Biochemist: What surface does the antibody cover on this HEAT repeat domain-containing protein from Pseudomonas?

The target sequence, possibly one domain of the protein: MQKPSRNEAIANSYENIYDHGQRVRVKAWVALQAGDMEEAKKLLFIADLCDRSLVKVLARNPIWYS

The starting Fv, VH and VL: VH: QITLKESGPTLVKPTQTLTLTCTFSGFSLSKRFDLVSWIRQPPGKALEWLALIVTDKLKINNPSLKSRLTVTKDTSKNQVVLTMTNMDPVDTATYYCARQGPKSAFEYWGQGTLVTVSS VL: DIQMTQSPSSLSTSVGDRVTITCRASQGIDNYLAWYQQKPGKAPKLLIYEASSLASGVASRFSGSGSGTDFTFTISSLQPEDVATYFCQQYSDTPWTFGQGTKLEIK

Structure prediction before any mutation:
Amino acid sequence: MQKPSRNEAIANSYENIYDHGQRVRVKAWVALQAGDMEEAKKLLFIADLCDRSLVKVLARNPIWYS
Amino acid sequence: QITLKESGPTLVKPTQTLTLTCTFSGFSLSKRFDLVSWIRQPPGKALEWLALIVTDKLKINNPSLKSRLTVTKDTSKNQVVLTMTNMDPVDTATYYCARQGPKSAFEYWGQGTLVTVSS
Amino acid sequence: DIQMTQSPSSLSTSVGDRVTITCRASQGIDNYLAWYQQKPGKAPKLLIYEASSLASGVASRFSGSGSGTDFTFTISSLQPEDVATYFCQQYSDTPWTFGQGTKLEIK
């Protein structure tokens, strides 16, 4: 197997964090529908951490196709 | 050549909502990897970062202004839009949109648009 | 929030002189620091990214150094066209923040 390029490695890391954040937001929505406000708040905080991490990845390692 | 241009009203009354549009030329705004920010500069003062958008679901507002700001991206129009509610004279500034370049940091800036908030 | 403090606030010097501007972050930002030049009525222009890397098309007389919290921007030999305000900016963590600027003039 070939080692991924720099852009591929960054994109894969981004996609993994993005997918995790989306799964967390779905769980937060489910918690809100169940009336579990404490769990929903905790999950939304984790989703915010995912969002901030994604932005840091892009700000520090831009994916740029000419 | 990649260019950005801000458009919108230049005079706004206190309490009104400001809507600014950043239009991109020379490349197609992607949905996932383009990090676009709004930044303002009051006359004679430091730059202040307002917000950024990557996707419709990945946006960050400056905490100091977070409830006042909404940022959207319309890739079909190649535009990013800032909405800022409850304008006040202290919000008078030149507003810029900016995009990250190939290496990092803001390499691409619009020319800026001065927005004056007064009675 | 990470505060960026620049020094000096203004500087007046002669063509050909070496210019040094410093920027200090309130907490560690590794090398995620940029330097911009801004002329009156114009948008900022990126000069330096990653603390020390020269942006595309920028003259070699501009340079940057530092990591962590203490950063230095240098113009090796001041030219007339370098009259401007210079800003540092951190992009280590949101909200991204800018230094207050250094106004550079020629005597």
């Amino acid at each position: 197997m070939q080692k991924p390029s720099r852009n591929e490695a960054i994109a894969n890391s981004y996609e993994n964090i993005y997918d995790h954040g989306q799964r967390v937001r779905v769980k937060a929505w489910v918690a809100l529908q169940a009336g579990d406000m404490e769990e929903a708040k905790k999950l939304l905080f984790i989703a915010d951490l995912c969002d901030r991490s994604l932005v840091k990845v892009l700000a520090r390692n831009p994916i740029w196709y000419s | 050549q990649i260019t950005l241009k801000e458009s919108g009203p230049t005079l706004v009354k206190p309490t009104q909502t400001l809507t600014l549009t950043c239009t991109f030329s020379g490349f197609s705004l992607s949905k996932r990897f383009d990090l676009v920010s709004w930044i303002r500069q009051p006359p004679g003062k430091a730059l202040e970062w307002l917000a950024l958008i990557v996707t419709d679901k990945l946006k960050i507002n400056n905490p100091s202004l977070k409830s006042r700001l909404t940022v959207t991206k319309d890739t079909s129009k190649n535009q990013v839009v800032l909405t800022m509610t409850n304008m006040d004279p202290v919000d008078t500034a030149t507003y810029y949109c900016a995009r990250q370049g190939p290496k990092s940091a803001f390499e691409y800036w619009g020319q800026g648009t001065l927005v004056t908030v007064s009675s | 929030d990470i505060q960026m403090t620049q020094s000096p606030s203004s500087l007046s010097t002669s063509v050909g002189d070496r210019v040094t501007i410093t920027c200090r972050a309130s907490q560690g930002i590794d090398n995620y620091l940029a330097w911009y030049q801004q002329k009156p009525g114009k948008a900022p222009k990126l000069l330096i990214y990653e603390a020390s890397s020269l942006a595309s098309g920028v003259a070699s007389r501009f340079s940057g150094s530092g990591s962590g919290t203490d950063f230095t921007f240098t113009i090796s030999s001041l030219q007339p066209e370098d009259v401007a305000t210079y800003f540092c900016q951190q992009y280590s963590d949101t909200p991204w923040t800018f230094g207050q600027g250094t106004k550079l003039e020629i005597k």

Structural biologist: It covers a mostly helical surface, where nonpolar V55, L58 and A59 lie beside basic R52, K56 and R60. It also reaches Y14 and E15, and a loop carrying P62 and W64. All structures and outcomes here are model predictions rather than experimental results. Target residues have no prefix, H: and L: mark the binder's heavy and light chains, and numbering is sequential along each chain.

Biochemist: With the start as our reference, what does H:R32→Y/L:S92→D do?

Structural biologist: Predicted binding is weaker. In the reference, H:R32 in CDR-H1 forms a salt bridge with E15, and L:S92 in CDR-L3 hydrogen-bonds to R60. Tyrosine cannot supply that bridge, a plausible cost, but the variant has no reliable pose to inspect.

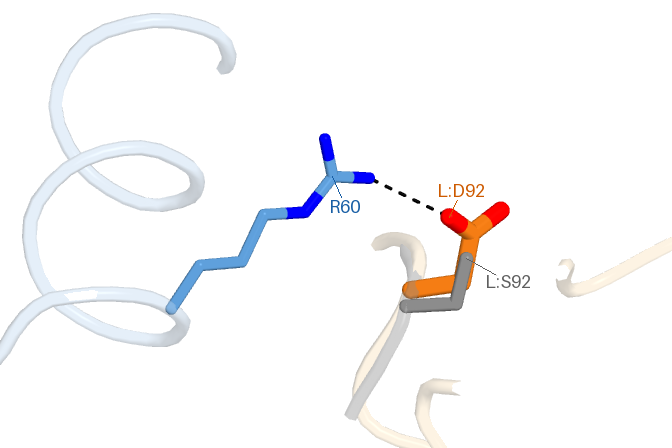
L:S92→D beside target R60, with the old side chain gray, the new one orange and the target blue. In every panel, a dashed line is a polar contact in that particular model; the discussion ignores those that don't recur across predictions.

Biochemist: And L:Y32→L/L:W96→Y?

Structural biologist: It is predicted to weaken binding. L:Y32 in CDR-L1 lies against R60, while L:W96 in CDR-L3 covers V55 and A59. Smaller side chains may cover them less well, though their placement is uncertain.

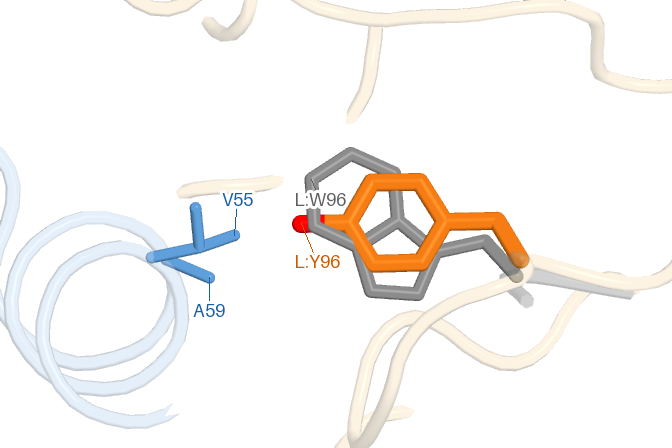
L:W96→Y with target V55 and A59.

Biochemist: How about H:L58→F/H:G101→K?

Structural biologist: Predicted binding is far weaker. H:L58 in CDR-H2 fits against Y14, D51 and L54, and H:G101 in CDR-H3 grazes P62. Added bulk or lost glycine flexibility could disturb the fit, but no dependable pose emerges.

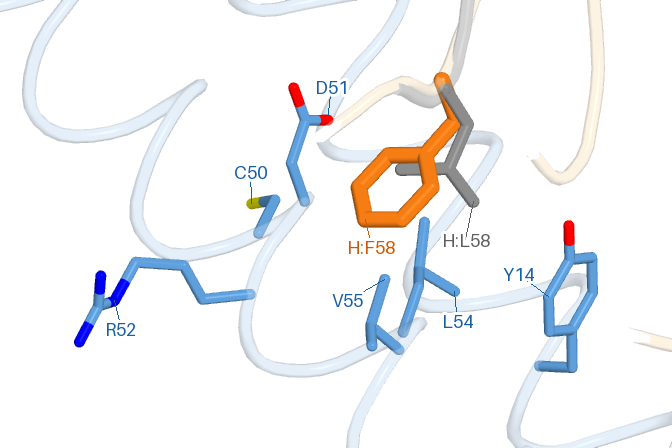
H:L58→F overlaid on the reference pose, near target Y14, D51 and L54.

Biochemist: What about H:L58→Y/L:S92→Y?

Structural biologist: That variant is inferior by the score. Rings replace the leucine against L54 and the small serine bonded to R60. Crowding is possible, although the new contacts are unresolved.

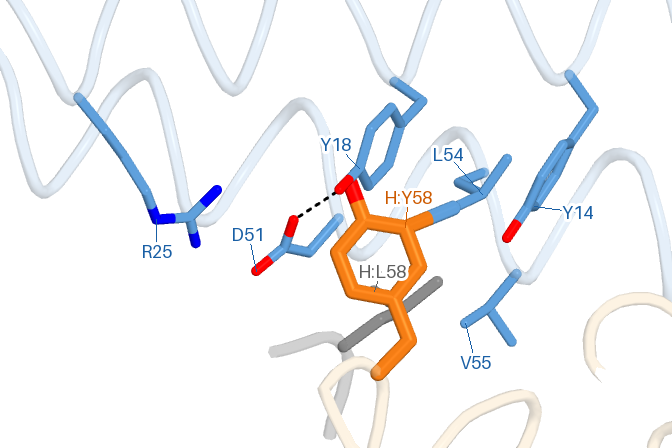
H:L58→Y among target Y14, Y18, D51 and L54.

Biochemist: And H:K103→R/L:S92→E?

Structural biologist: Predicted binding is about the same, so the reference stays. Either residue at H:103 only brushes P62. L:E92 keeps the backbone hydrogen bond to R60 and adds a salt bridge, while H:L58 loses Y14. These changes may offset each other.

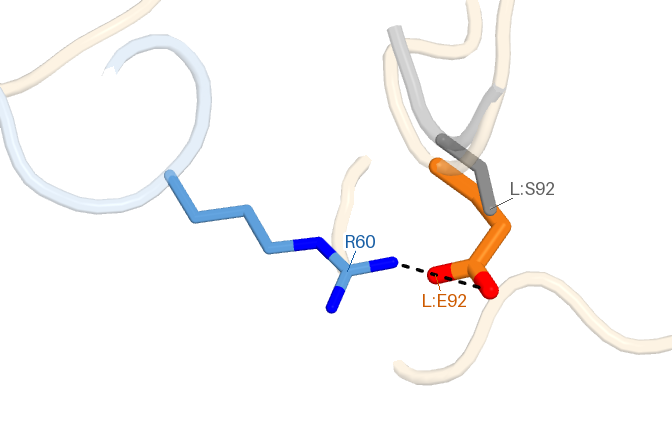
L:S92→E beside target R60.

Biochemist: What happens with H:P102→V/L:S92→E?

Structural biologist: The pair is predicted to weaken binding. H:P102 in CDR-H3 rests on W64 in the reference, and the variant cannot be placed reliably. Since the glutamate is tolerated alongside H:K103→R, I suspect the valine.

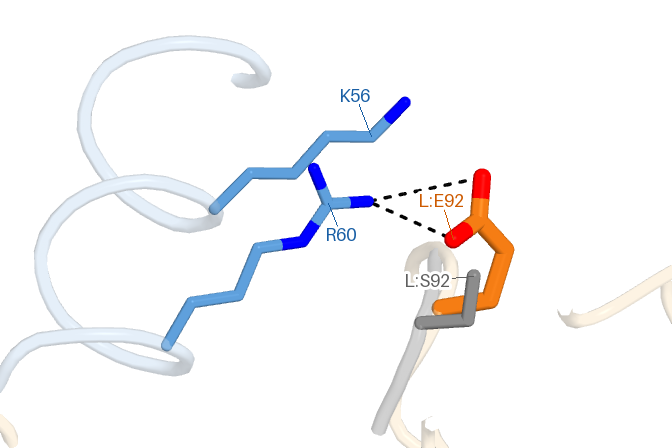
L:S92→E with target K56 and R60.

Biochemist: How does H:S104→L/L:Y32→R fare?

Structural biologist: It is far inferior by the score. H:S104 in CDR-H3 sits against P62, where leucine may not fit, and arginine at L:32 would bring positive charge toward R60. Without a trustworthy pose, both explanations are guesses.

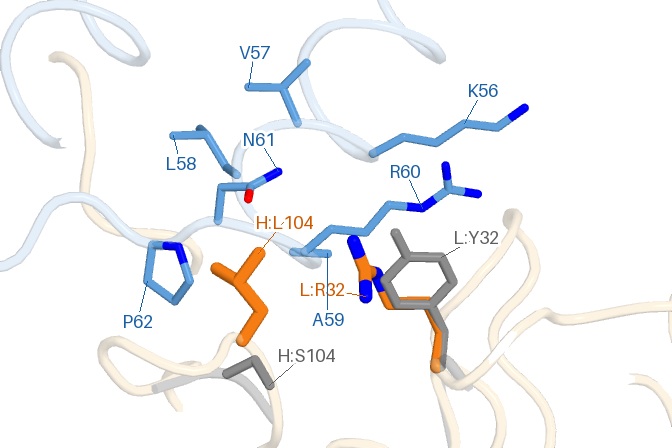
H:S104→L/L:Y32→R overlaid on the reference pose, near target A59, R60 and P62.

Biochemist: And H:D34→L/H:L52→I?

Structural biologist: Predicted binding is stronger, and this becomes the reference. H:34 in CDR-H1 has no stable target contact before or after, and H:52 in CDR-H2 touches V55 either way. Elsewhere, H:F33 gains W64 and H:L58 gains V55, while H:P102 and H:S104 lose their packing on the target loop. The contacts don't clearly explain the gain.

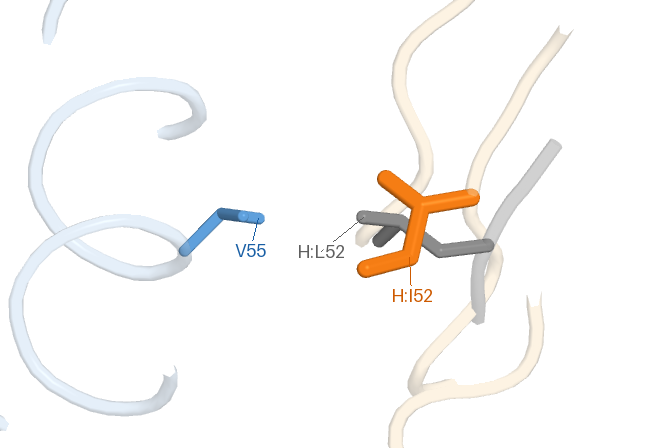
H:L52→I beside target V55.

Biochemist: From there, what does H:R32→Y/L:Y32→I do?

Structural biologist: It is predicted to weaken binding greatly. The mutations remove both the charge paired with E15 and the ring against R60. Either loss could matter, and the resulting arrangement is uncertain.

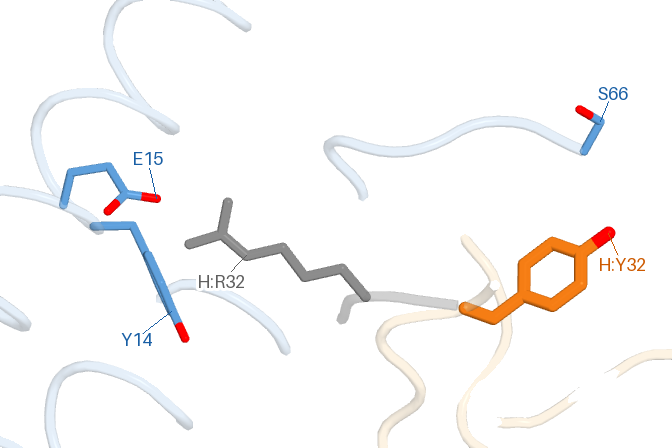
H:R32→Y overlaid on the reference pose, near target Y14 and E15.

Biochemist: What about H:L58→D/H:I60→V?

Structural biologist: It is roughly level by the score and is not kept. Aspartate gives up the leucine's contacts with D51, L54 and V55. Nearby in CDR-H2, valine retains V55 and trades R52 for D51. New contacts, including H:V54 against Y14, may compensate.

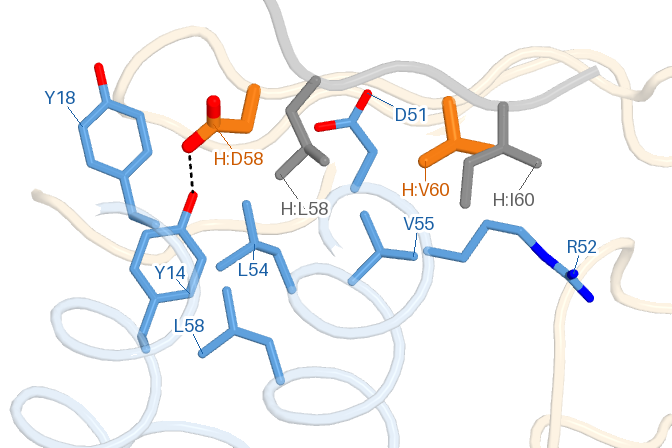
H:L58→D/H:I60→V with target D51, R52, L54 and V55.

Biochemist: And H:I60→D/H:Q100→L?

Structural biologist: Predicted binding is much weaker. H:I60 lies against R52 and V55, while H:Q100 in CDR-H3 skims A59. Aspartate may suit V55 poorly, and leucine lacks glutamine's hydrogen-bonding amide, but the modelled complex is too uncertain to settle it.

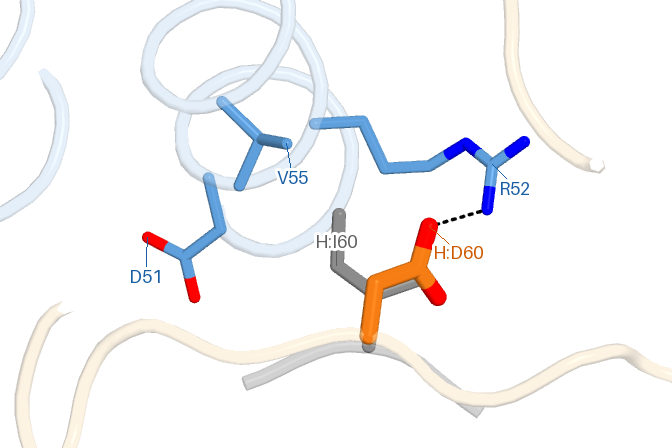
H:I60→D near target D51, R52 and V55.

Biochemist: How does H:I60→E/L:D93→E compare?

Structural biologist: Predicted binding is essentially unchanged, and the reference stands. H:E60 exchanges packing on R52 and V55 for a salt bridge with R52. In CDR-L3, the acid at L:93 keeps K56 and switches its other bridge from R52 to R60. It looks like an even trade.

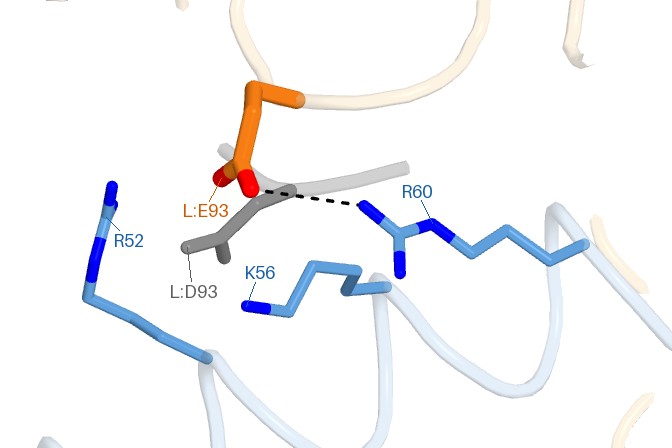
L:D93→E with target R52, K56 and R60.

Biochemist: And L:Y32→L/L:T94→R?

Structural biologist: By the score, it is far inferior. The ring against R60 goes, as does the CDR-L3 threonine that hydrogen-bonds to R52. Arginine might be repelled there, though no firm pose confirms it.

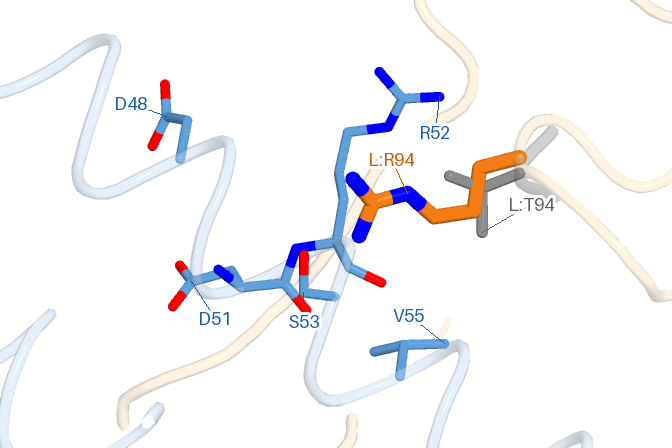
L:T94→R overlaid on the reference pose, near target D51, R52 and V55.

Biochemist: What does H:P102→R/L:S92→D do?

Structural biologist: It is predicted to strengthen binding and becomes the reference. Where proline only grazes P62, H:R102 lies against W64, an aromatic partner that suits arginine. L:D92 replaces hydrogen bonds to R60 with a salt bridge. H:F27, H:K31 and H:R32 also engage Y65 in the target loop. Neither mutation can take the credit alone.

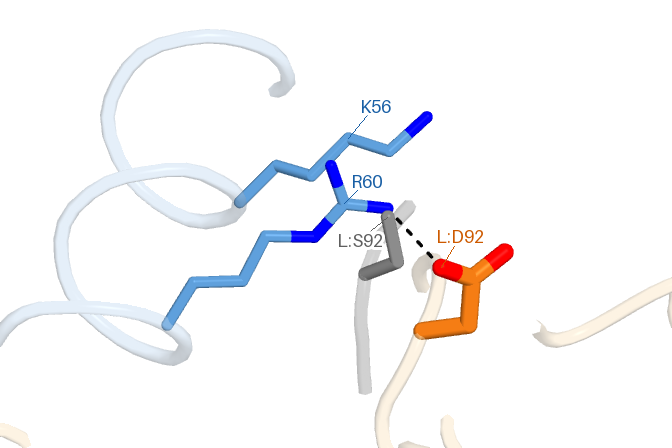
L:S92→D with target K56 and R60.

Biochemist: How about H:K31→I/L:W96→Y?

Structural biologist: Predicted binding is weaker. H:I31 keeps the lysine's contact with Y65, but L:Y96 scarcely reaches V55 and A59, which tryptophan covers. That suggests the larger ring matters, although H:F27 and H:R32 also lose Y65.

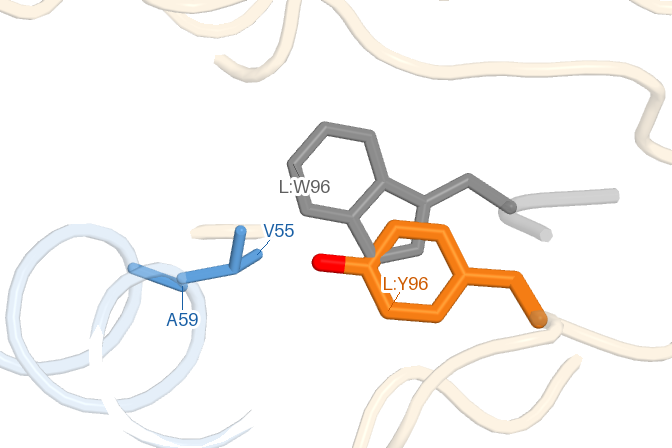
L:W96→Y beside target V55 and A59.

Biochemist: And H:R32→K/L:D92→E?

Structural biologist: The pair is predicted to weaken binding sharply. Lysine keeps the backbone hydrogen bond to Y65 but loses the bridge to E15. L:E92 still pairs with R60 and adds a backbone hydrogen bond. The lost E15 bridge is the likelier cause, so positive charge alone may not replace arginine's reach and geometry.

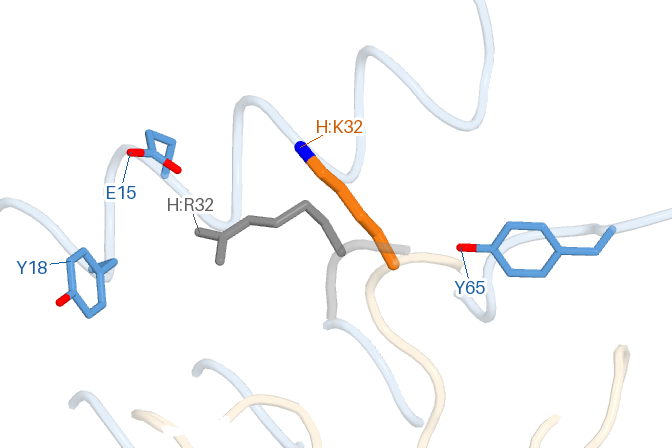
H:R32→K with target E15, Y18 and Y65.

Biochemist: What about H:I52→L/H:S104→P?

Structural biologist: That variant is superior by the score and is carried forward. Leucine packs against V55, which isoleucine only brushes in the reference. Proline trades serine's hydrogen bond to the A59 backbone for packing on R60 and P62, and may stiffen CDR-H3. Together they seem to outweigh lost contacts at H:L35 and L:D93.

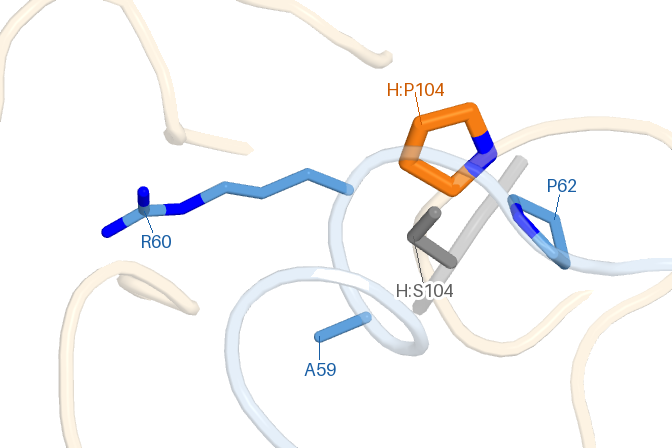
H:S104→P near target A59, R60 and P62.

Biochemist: Which design is best overall?

Structural biologist: That last variant, whose predicted binding is far stronger than the start's, with a confidently modelled interface. It carries H:D34→L/H:P102→R/H:S104→P/L:S92→D, with H:52 back to leucine.

Its sequence: VH: QITLKESGPTLVKPTQTLTLTCTFSGFSLSKRFLLVSWIRQPPGKALEWLALIVTDKLKINNPSLKSRLTVTKDTSKNQVVLTMTNMDPVDTATYYCARQGRKPAFEYWGQGTLVTVSS VL: DIQMTQSPSSLSTSVGDRVTITCRASQGIDNYLAWYQQKPGKAPKLLIYEASSLASGVASRFSGSGSGTDFTFTISSLQPEDVATYFCQQYDDTPWTFGQGTKLEIK

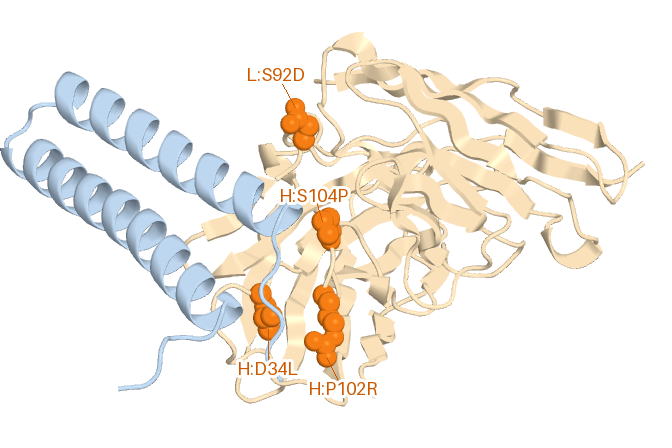
The final complex, with the target pale blue, the binder pale orange and side chains that differ from the start as orange spheres.

Biochemist: So what does this target want from a binder?

Structural biologist: The predictions favor nonpolar cover over the helical surface: L:W96 and H:L52 on V55, and aromatic H:F33 across Y14, Y18, L54 and L58. Around that, they favor arginine at H:32 for E15, tyrosine at L:32 and an acid at L:92 for R60, and hydrogen bonds from L:T94 to R52 and from H:Q100 to the backbone of L58 and A59. At the target loop, H:R102 meets W64, H:P104 meets P62, and CDR-H1, including H:L34, meets Y65.

H:58 and H:60 tolerate some change, but variants with rings at H:58 fare worse. So do those that replace H:R32 or L:Y32, shrink L:W96, or put arginine near R52 or R60. Because the mutations come in pairs, each single-position preference remains an inference.